Researcher: The target is a DUF4440 domain-containing protein from Alphaproteobacteria: MSVDIRPAILEMEQRRCAAMLSNDTRMLEQLLDTRLRFHHATGAVDDKPAYLTKMAAGRIAYVSISWTEEVVTELGKDAAVLTGRMATNVRVDGTEKHLDNRVCEVWSAQSGTWQLVVFQSTPVIQA

The starting nanobody, numbered sequentially along its chain, is: EVQLVESGGGLVQPGRSLTLSCAASGFTINNYYLGWYRQAPGKQRELVAAIGYLYTHYADSVKGRFTISRDNAKNSIYLQMNSLRPEDTALYYCAAVNLFTLKEYWGQGTQVTVSS

Predicted starting complex, target first:
């Protein structure tokens, strides 16, 4: 007998977003897997140390984040995929960006807690 | 010792309301994902409602009728069940999972029976 992990993944994602908005790199370190591959909308890819270094240096500064269309798909007991739509206002290296992306995230419990392993985004092209 | 103790179950008529309570001891609920599950005879246990610090979820069958809430000062969660139907009859369990260790804790359950 086990709890339903789908709402738990959504709770962890909301904690990740809150940590991004507050630049809480200590919380982000707890939420990010050592295998992290963070695919930015530009196509640049960060591993965990690179992403955290950019956050700590203020090179990525999130202003607002909103989620819609959330779907969690369980892949057995220790992996899950979160998809949805993420609208973000962010400043990257001083440049303000307004992003509207469909997102695919892979979460893993193999470390003993749920951690984000892959973040991938695809810009939504519309008016 | 970690304990979850449910209360508030009983026999009620269709269309009436009940409030279930779950008191936690041995931990603070702040870092826990908590929820109500139910199991009717011969059926699998199913999630009814879940509450984290930031996120709340309801099963489709109870949306608009049931409300989950938490009171961090009383270290408790609640399930307000309105417009009860016979198919809501089940043993209702409180459960908690530590988000950072994934350890699960379960209460012993409280019976809700909805019958004329």
């Amino acid at each position: 007998m086990s709890v339903d992990i789908r709402p738990a993944i959504l709770e962890m994602e909301q904690r990740r977003c809150a940590a991004m908005l507050s630049n809480d790199t200590r919380m982000l370190e707890q939420l990010l897997d050592t295998r992290l591959r963070f695919h930015h909308a530009t196509g640049a890819v960060d591993d965990k140390p690179a992403y955290l270094t950019k956050m700590a240096a203020g090179r990525i500064a999130y202003v607002s984040i909103s989620w819609t269309e959330e779907v969690v798909t369980e892949l057995g007991k220790d992996a899950a995929v979160l998809t949805g739509r993420m609208a973000t206002n962010v400043r990257v290296d001083g440049t303000e960006k307004h992003l509207d992306n469909r997102v695919c995230e892979v979460w893993s419990a193999q470390s003993g807690t749920w951690q984000l392993v892959v973040f991938q985004s695809t810009p939504v092209i519309q008016a | 010792e970690v304990q979850l103790v449910e209360s508030g179950g009983g026999l009620v008529q269709p269309g009436r309301s009940l409030t279930l309570s779950c008191a936690a001891s041995g931990f603070t609920i702040n870092n826990y994902y908590l929820g109500w599950y139910r199991q009717a005879p011969g059926k699998q246990r199913e999630l009814v409602a879940a509450i984290g610090y930031l996120y709340t979820h309801y099963a489709d069958s109870v949306k608009g009728r049931f409300t989950i809430s938490r009171d961090n000062a009383k270290n408790s969660i609640y399930l307000q069940m309105n417009s009860l139907r016979p198919e809501d009859t089940a043993l209702y369990y409180c459960a908690a999972v530590n988000l950072f260790t994934l350890k699960e804790y379960w209460g012993q359950g409280t019976q809700v029976t909805v019958s004329s």

Modeller: All structures and effects discussed here are computed, and none is measured experimentally.

Researcher: The binder's Tyr55, in CDR2, lies against the target's Pro7, Leu10 and Glu11, and its backbone hydrogen-bonds to that glutamate. What does Tyr55Trp do?

Modeller: Predicted binding is much weaker than for the starting design, which stays. The mutant has no reliable placement on the target. The larger indole may fit poorly against this helix.

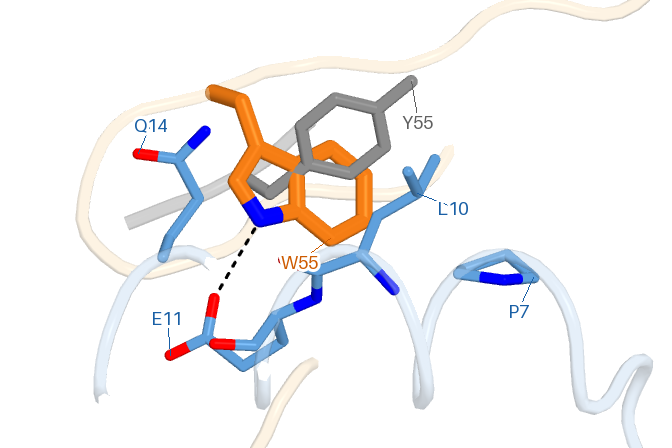
Tyr55Trp, with the old side chain gray, the new one orange, and target residues Pro7, Leu10, Glu11 and Gln14 blue. Only one of the repeated predictions is pictured each time, with dashes for its possible hydrogen bonds; the description keeps to bonds found in a majority of the models.

Researcher: What about Gly52Phe with Leu99Asp? The CDR2 glycine only grazes the target's Glu11, while the CDR3 leucine touches target Met12 and hydrogen-bonds through its backbone to target Thr113.

Modeller: The predicted effect is strongly negative, and no trustworthy complex emerges. Crowding by the ring or loss of a hydrophobic contact could be responsible, but the pair doesn't separate them.

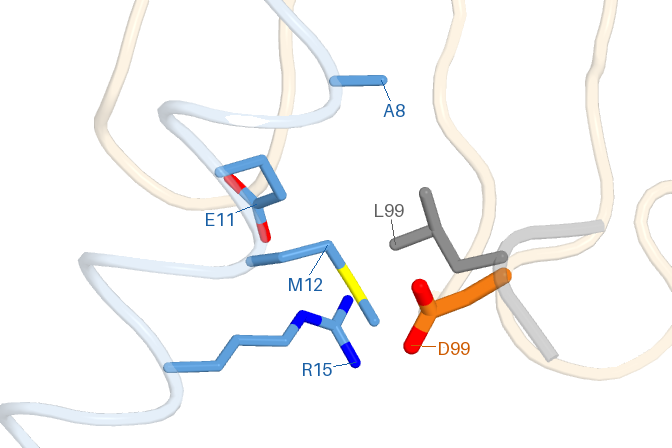
Leu99Asp, overlaid on the earlier design's pose, with target Ala8, Glu11, Met12 and Arg15.

Researcher: His57 in the binder's CDR2 rests on the target's Pro7. How does His57Tyr fare?

Modeller: It is a far better predicted binder and becomes the best design so far. The tyrosine touches the same proline, so the contacts alone don't explain the gain. Aromatic rings often stack well on proline, and tyrosine may offer the better face.

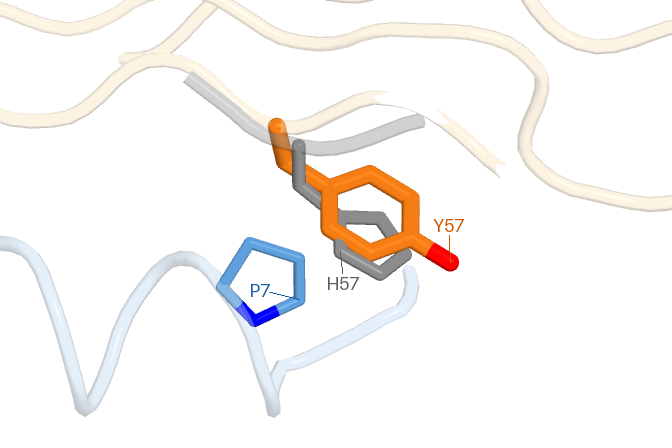
His57Tyr beside the target's Pro7.

Researcher: Keeping Tyr57, what happens with Gly52Leu, at the binder glycine that just brushes target Glu11?

Modeller: It is expected to reduce affinity greatly, and the mutant cannot be placed with confidence. Both mutants with a bulky residue here fare badly, which suggests little room between CDR2 and the target helix.

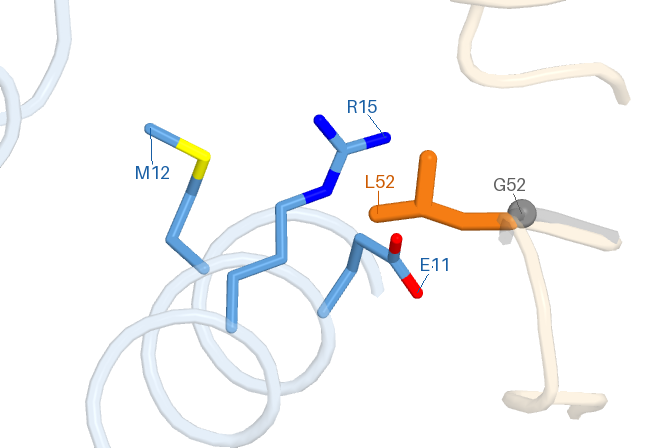
Gly52Leu, superimposed on the earlier design's pose, with target Glu11, Met12 and Arg15.

Researcher: Suppose Tyr33Leu comes with Leu99Trp. The CDR1 tyrosine contacts the target's Pro7, Ala8 and Glu11, and the CDR3 leucine meets its Met12 and Thr113.

Modeller: Predicted binding is weaker, so neither is kept. The new leucine retains target Pro7 and Ala8 but loses Glu11, while the tryptophan adds target Glu11 and Arg15. Elsewhere, the binder's Ala50 reaches target Pro7, but its Leu102 loses target Gly112 and Thr113, and its Trp106 loses target Ser2. The added bulk may shift CDR3, though either edit could carry the cost.

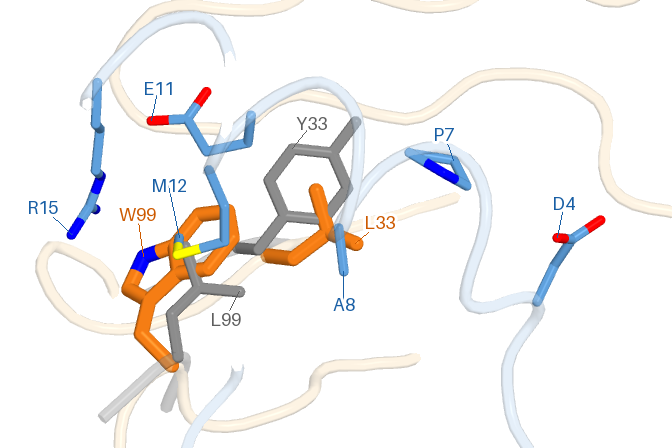
Leu99Trp and Tyr33Leu with target Asp4, Pro7, Ala8, Glu11, Met12 and Arg15.

Researcher: And Tyr55Asp with Leu99Tyr? In the best design so far, the binder's Tyr55 touches target Pro7, Leu10, Glu11 and Gln14, and its Leu99 still sits on target Met12.

Modeller: This mutant is a much poorer predicted binder, with no dependable binding geometry. Aspartate may be repelled by the target's Glu11, and tyrosine may be too large at binder position 99, but neither edit is seen alone.

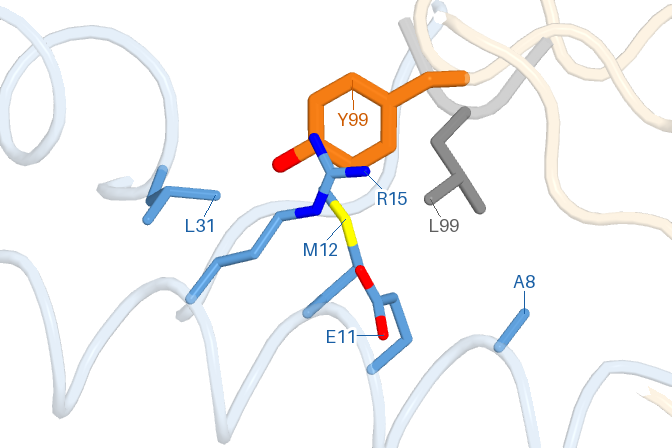
Leu99Tyr, overlaid on the earlier design's pose, with target Ala8, Glu11, Met12, Arg15 and Leu31.

Researcher: What about Tyr33Arg with Glu104Trp? The tyrosine covers target Pro7, Ala8 and Glu11. The CDR3 glutamate touches target Ser2 and Val3 and hydrogen-bonds to that valine's backbone.

Modeller: Together they are expected to reduce affinity sharply, and the new contacts are too uncertain to describe. One edit brings charge to a partly nonpolar patch and the other removes a hydrogen-bonding carboxylate, so either might hurt.

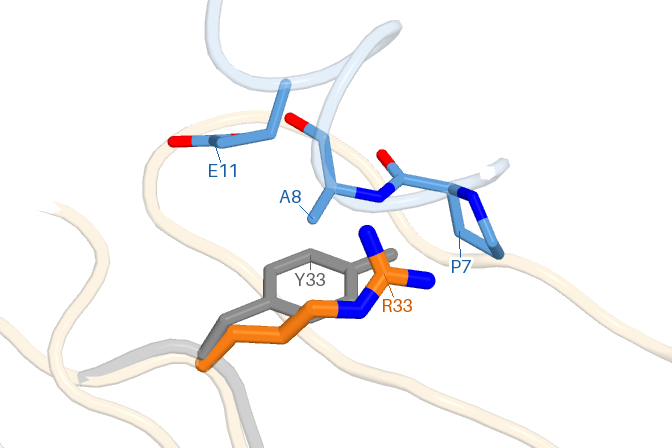
Tyr33Arg, superimposed on the earlier design's pose, with target Pro7, Ala8 and Glu11.

Researcher: What does Tyr33Arg do alone, replacing the same ring over target Pro7, Ala8 and Glu11?

Modeller: The predicted effect is again strongly negative, without a credible bound arrangement. Arginine is enough to do the damage, so the effect of Glu104Trp remains unknown. Despite the nearby glutamate, a long, charged side chain probably suits the target's proline and alanine poorly.

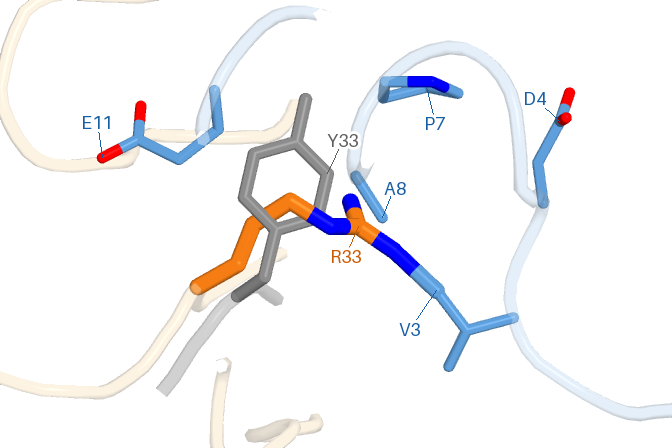
Tyr33Arg with target Val3, Asp4, Pro7, Ala8 and Glu11.

Researcher: The binder's Tyr53, in CDR2, hydrogen-bonds to target Glu11 through its backbone. How does Tyr53Ser compare?

Modeller: Predicted binding is stronger, and Ser53 joins Tyr57 in the best design so far. The backbone bond remains, and the serine side chain adds hydrogen bonds to the target's Glu11 and Arg15. A short polar group seems able to engage charged neighbours that the ring leaves unused.

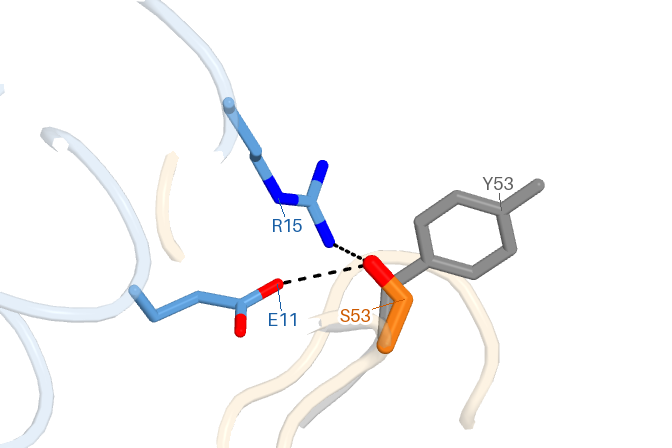
Tyr53Ser with the target's Glu11 and Arg15.

Researcher: Next door, the binder's Leu54 leans on target Gln14 and Arg15, with its own backbone bond to target Glu11. What comes of Leu54Val?

Modeller: It is a poorer predicted binder, so leucine stays. Valine keeps the same partners, and the binder's Tyr55 picks up target Gln14, so the contacts give no clear reason. Perhaps the shorter, beta-branched side chain fits less snugly.

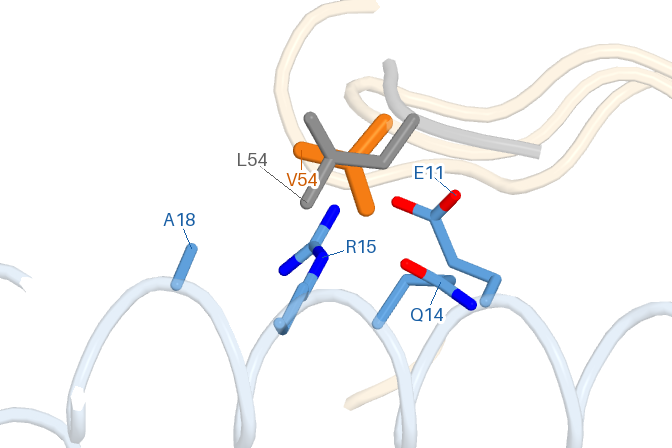
Leu54Val with target Glu11, Gln14, Arg15 and Ala18.

Researcher: How about Tyr55Thr? That tyrosine currently lies on target Pro7, Leu10 and Glu11, with its backbone bonded to the glutamate.

Modeller: Predicted binding is about the same, and the edit isn't carried forward. Threonine gives up the ring's packing but keeps the backbone bond, adds a side-chain hydrogen bond to target Glu11 and touches target Gln14. The binder's Leu99 gains target Glu11 and its Phe100 gains target Met12 and Leu31, while its Ser53 loses the bond to target Arg15. These changes may roughly cancel.

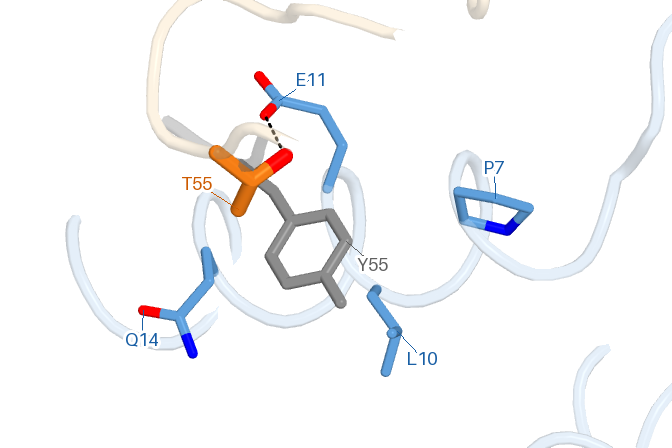
Tyr55Thr with target Pro7, Leu10, Glu11 and Gln14.

Researcher: And Tyr55Phe, which takes just the hydroxyl off that ring over target Pro7, Leu10 and Glu11?

Modeller: Predicted binding is far weaker. Phenylalanine touches only target Leu10 and loses the backbone bond to target Glu11, although the binder's Leu99 gains target Arg15. Tyrosine and threonine, the residues tolerated here, both have a hydroxyl and both preserve that bond. The hydroxyl may help seat the loop, but tyrosine's shows no hydrogen bond to the target, so this is tentative.

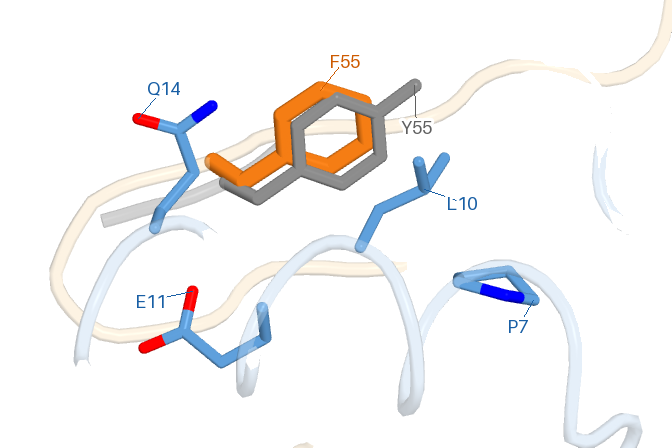
Tyr55Phe with target Pro7, Leu10, Glu11 and Gln14.

Researcher: The binder's Ser53 hydrogen-bonds to target Glu11 and Arg15. What does Ser53Asp change?

Modeller: The predicted effect is roughly neutral, so serine remains. Aspartate keeps the backbone bond and forms a salt bridge with the target's Arg15, but also puts negative charge near its Glu11. Attraction and repulsion plausibly offset each other.

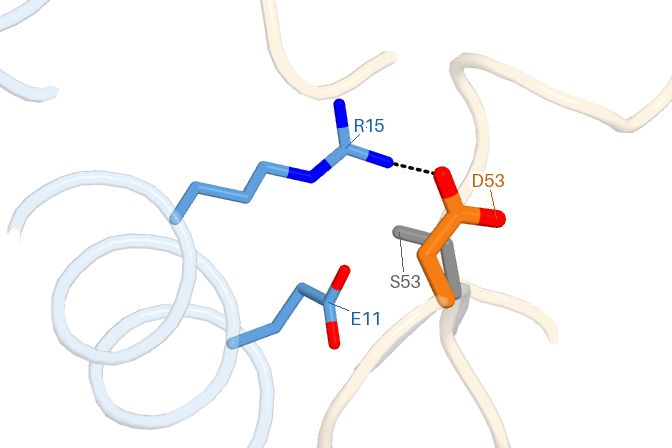
Ser53Asp with the target's Glu11 and Arg15.

Researcher: What of Tyr33Val with Ser53Glu? The tyrosine contacts target Pro7, Ala8 and Glu11, and the serine bonds to target Glu11 and Arg15.

Modeller: The pair is expected to enhance affinity, and both edits enter the best design so far. Valine touches target Pro7 and Glu11. Glutamate keeps the backbone bond and makes a salt bridge to target Arg15, while lying near the like charge of target Glu11. The binder's Ala50 now meets target Pro7, its Tyr57 hydrogen-bonds to target Arg6, and its Tyr55 trades target Pro7 for Gln14. The smaller valine may let CDR2 settle differently, or glutamate's reach may help, but neither edit can be credited alone.

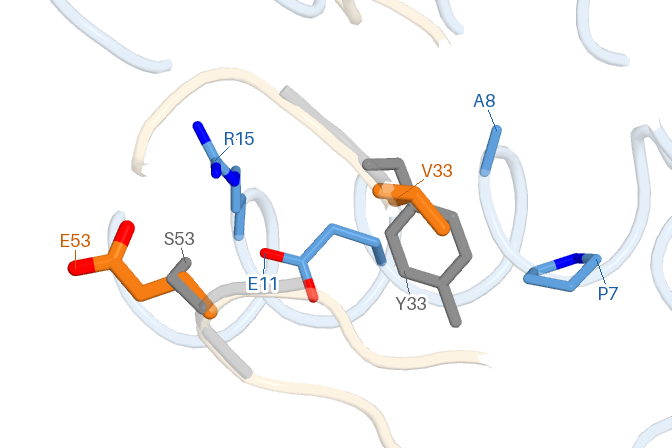
Tyr33Val and Ser53Glu with target Pro7, Ala8, Glu11 and Arg15.

Researcher: Val97 in the binder's CDR3 touches the target's Val3. How does Val97Leu do?

Modeller: Predicted binding is essentially unchanged, and valine is retained. Leucine contacts the same residue, which suggests that either aliphatic side chain serves there.

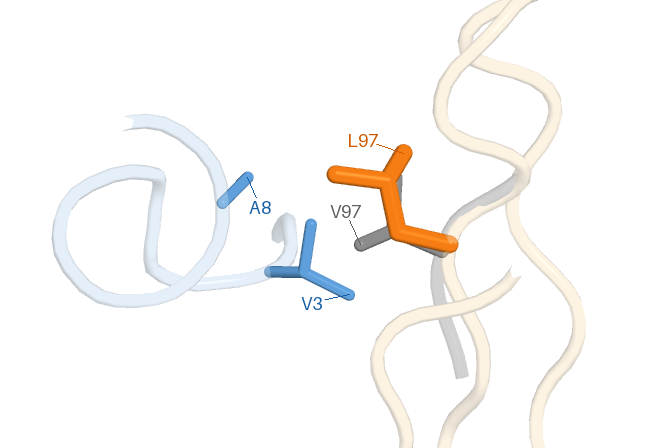
Val97Leu with the target's Val3 and Ala8.

Researcher: Which design comes out best overall?

Modeller: The one carrying Tyr33Val, Tyr53Glu and His57Tyr, a far better predicted binder than the start, with a confidently modelled interface: EVQLVESGGGLVQPGRSLTLSCAASGFTINNYVLGWYRQAPGKQRELVAAIGELYTYYADSVKGRFTISRDNAKNSIYLQMNSLRPEDTALYYCAAVNLFTLKEYWGQGTQVTVSS

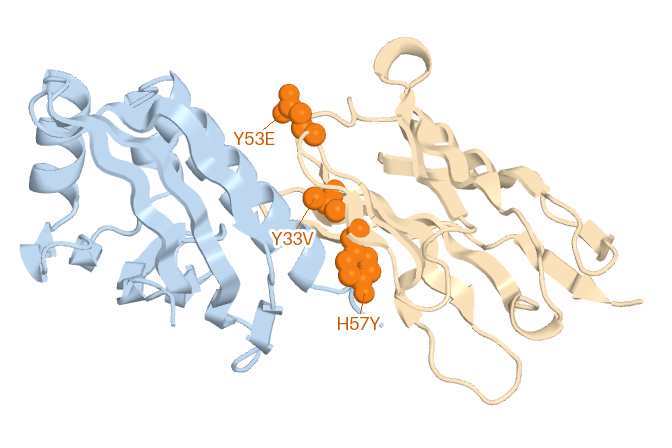
The whole final complex, with the target pale blue, the binder pale orange and side chains that differ from the start as orange spheres.

Researcher: So what does this target want from a binder?

Modeller: The predictions favor a CDR2 fitted closely to the target helix from Arg6 to Arg15, with the backbone of binder residues 53 to 55 hydrogen-bonded to target Glu11. On the binder, they favor tyrosine at 57 over target Pro7, glycine at 52, leucine at 54, and tyrosine or threonine at 55. Position 53 suits serine or an acidic residue facing target Arg15, and the best combination pairs glutamate there with valine at 33.

In the modelled complex, CDR3 and framework residues cover the target's N-terminus, with valine or leucine at binder position 97 against target Val3. The binder's Leu99 sits on target Met12, and its Leu102 on the loop around target Thr113.

The binder edits to avoid are bulk at 52, arginine at 33, valine at 54, and phenylalanine or tryptophan at 55. Aspartate at 55, leucine at 33 and replacements for Leu99 or Glu104 appear only in poorer predicted binders, but always alongside another edit, so the case against them is less certain.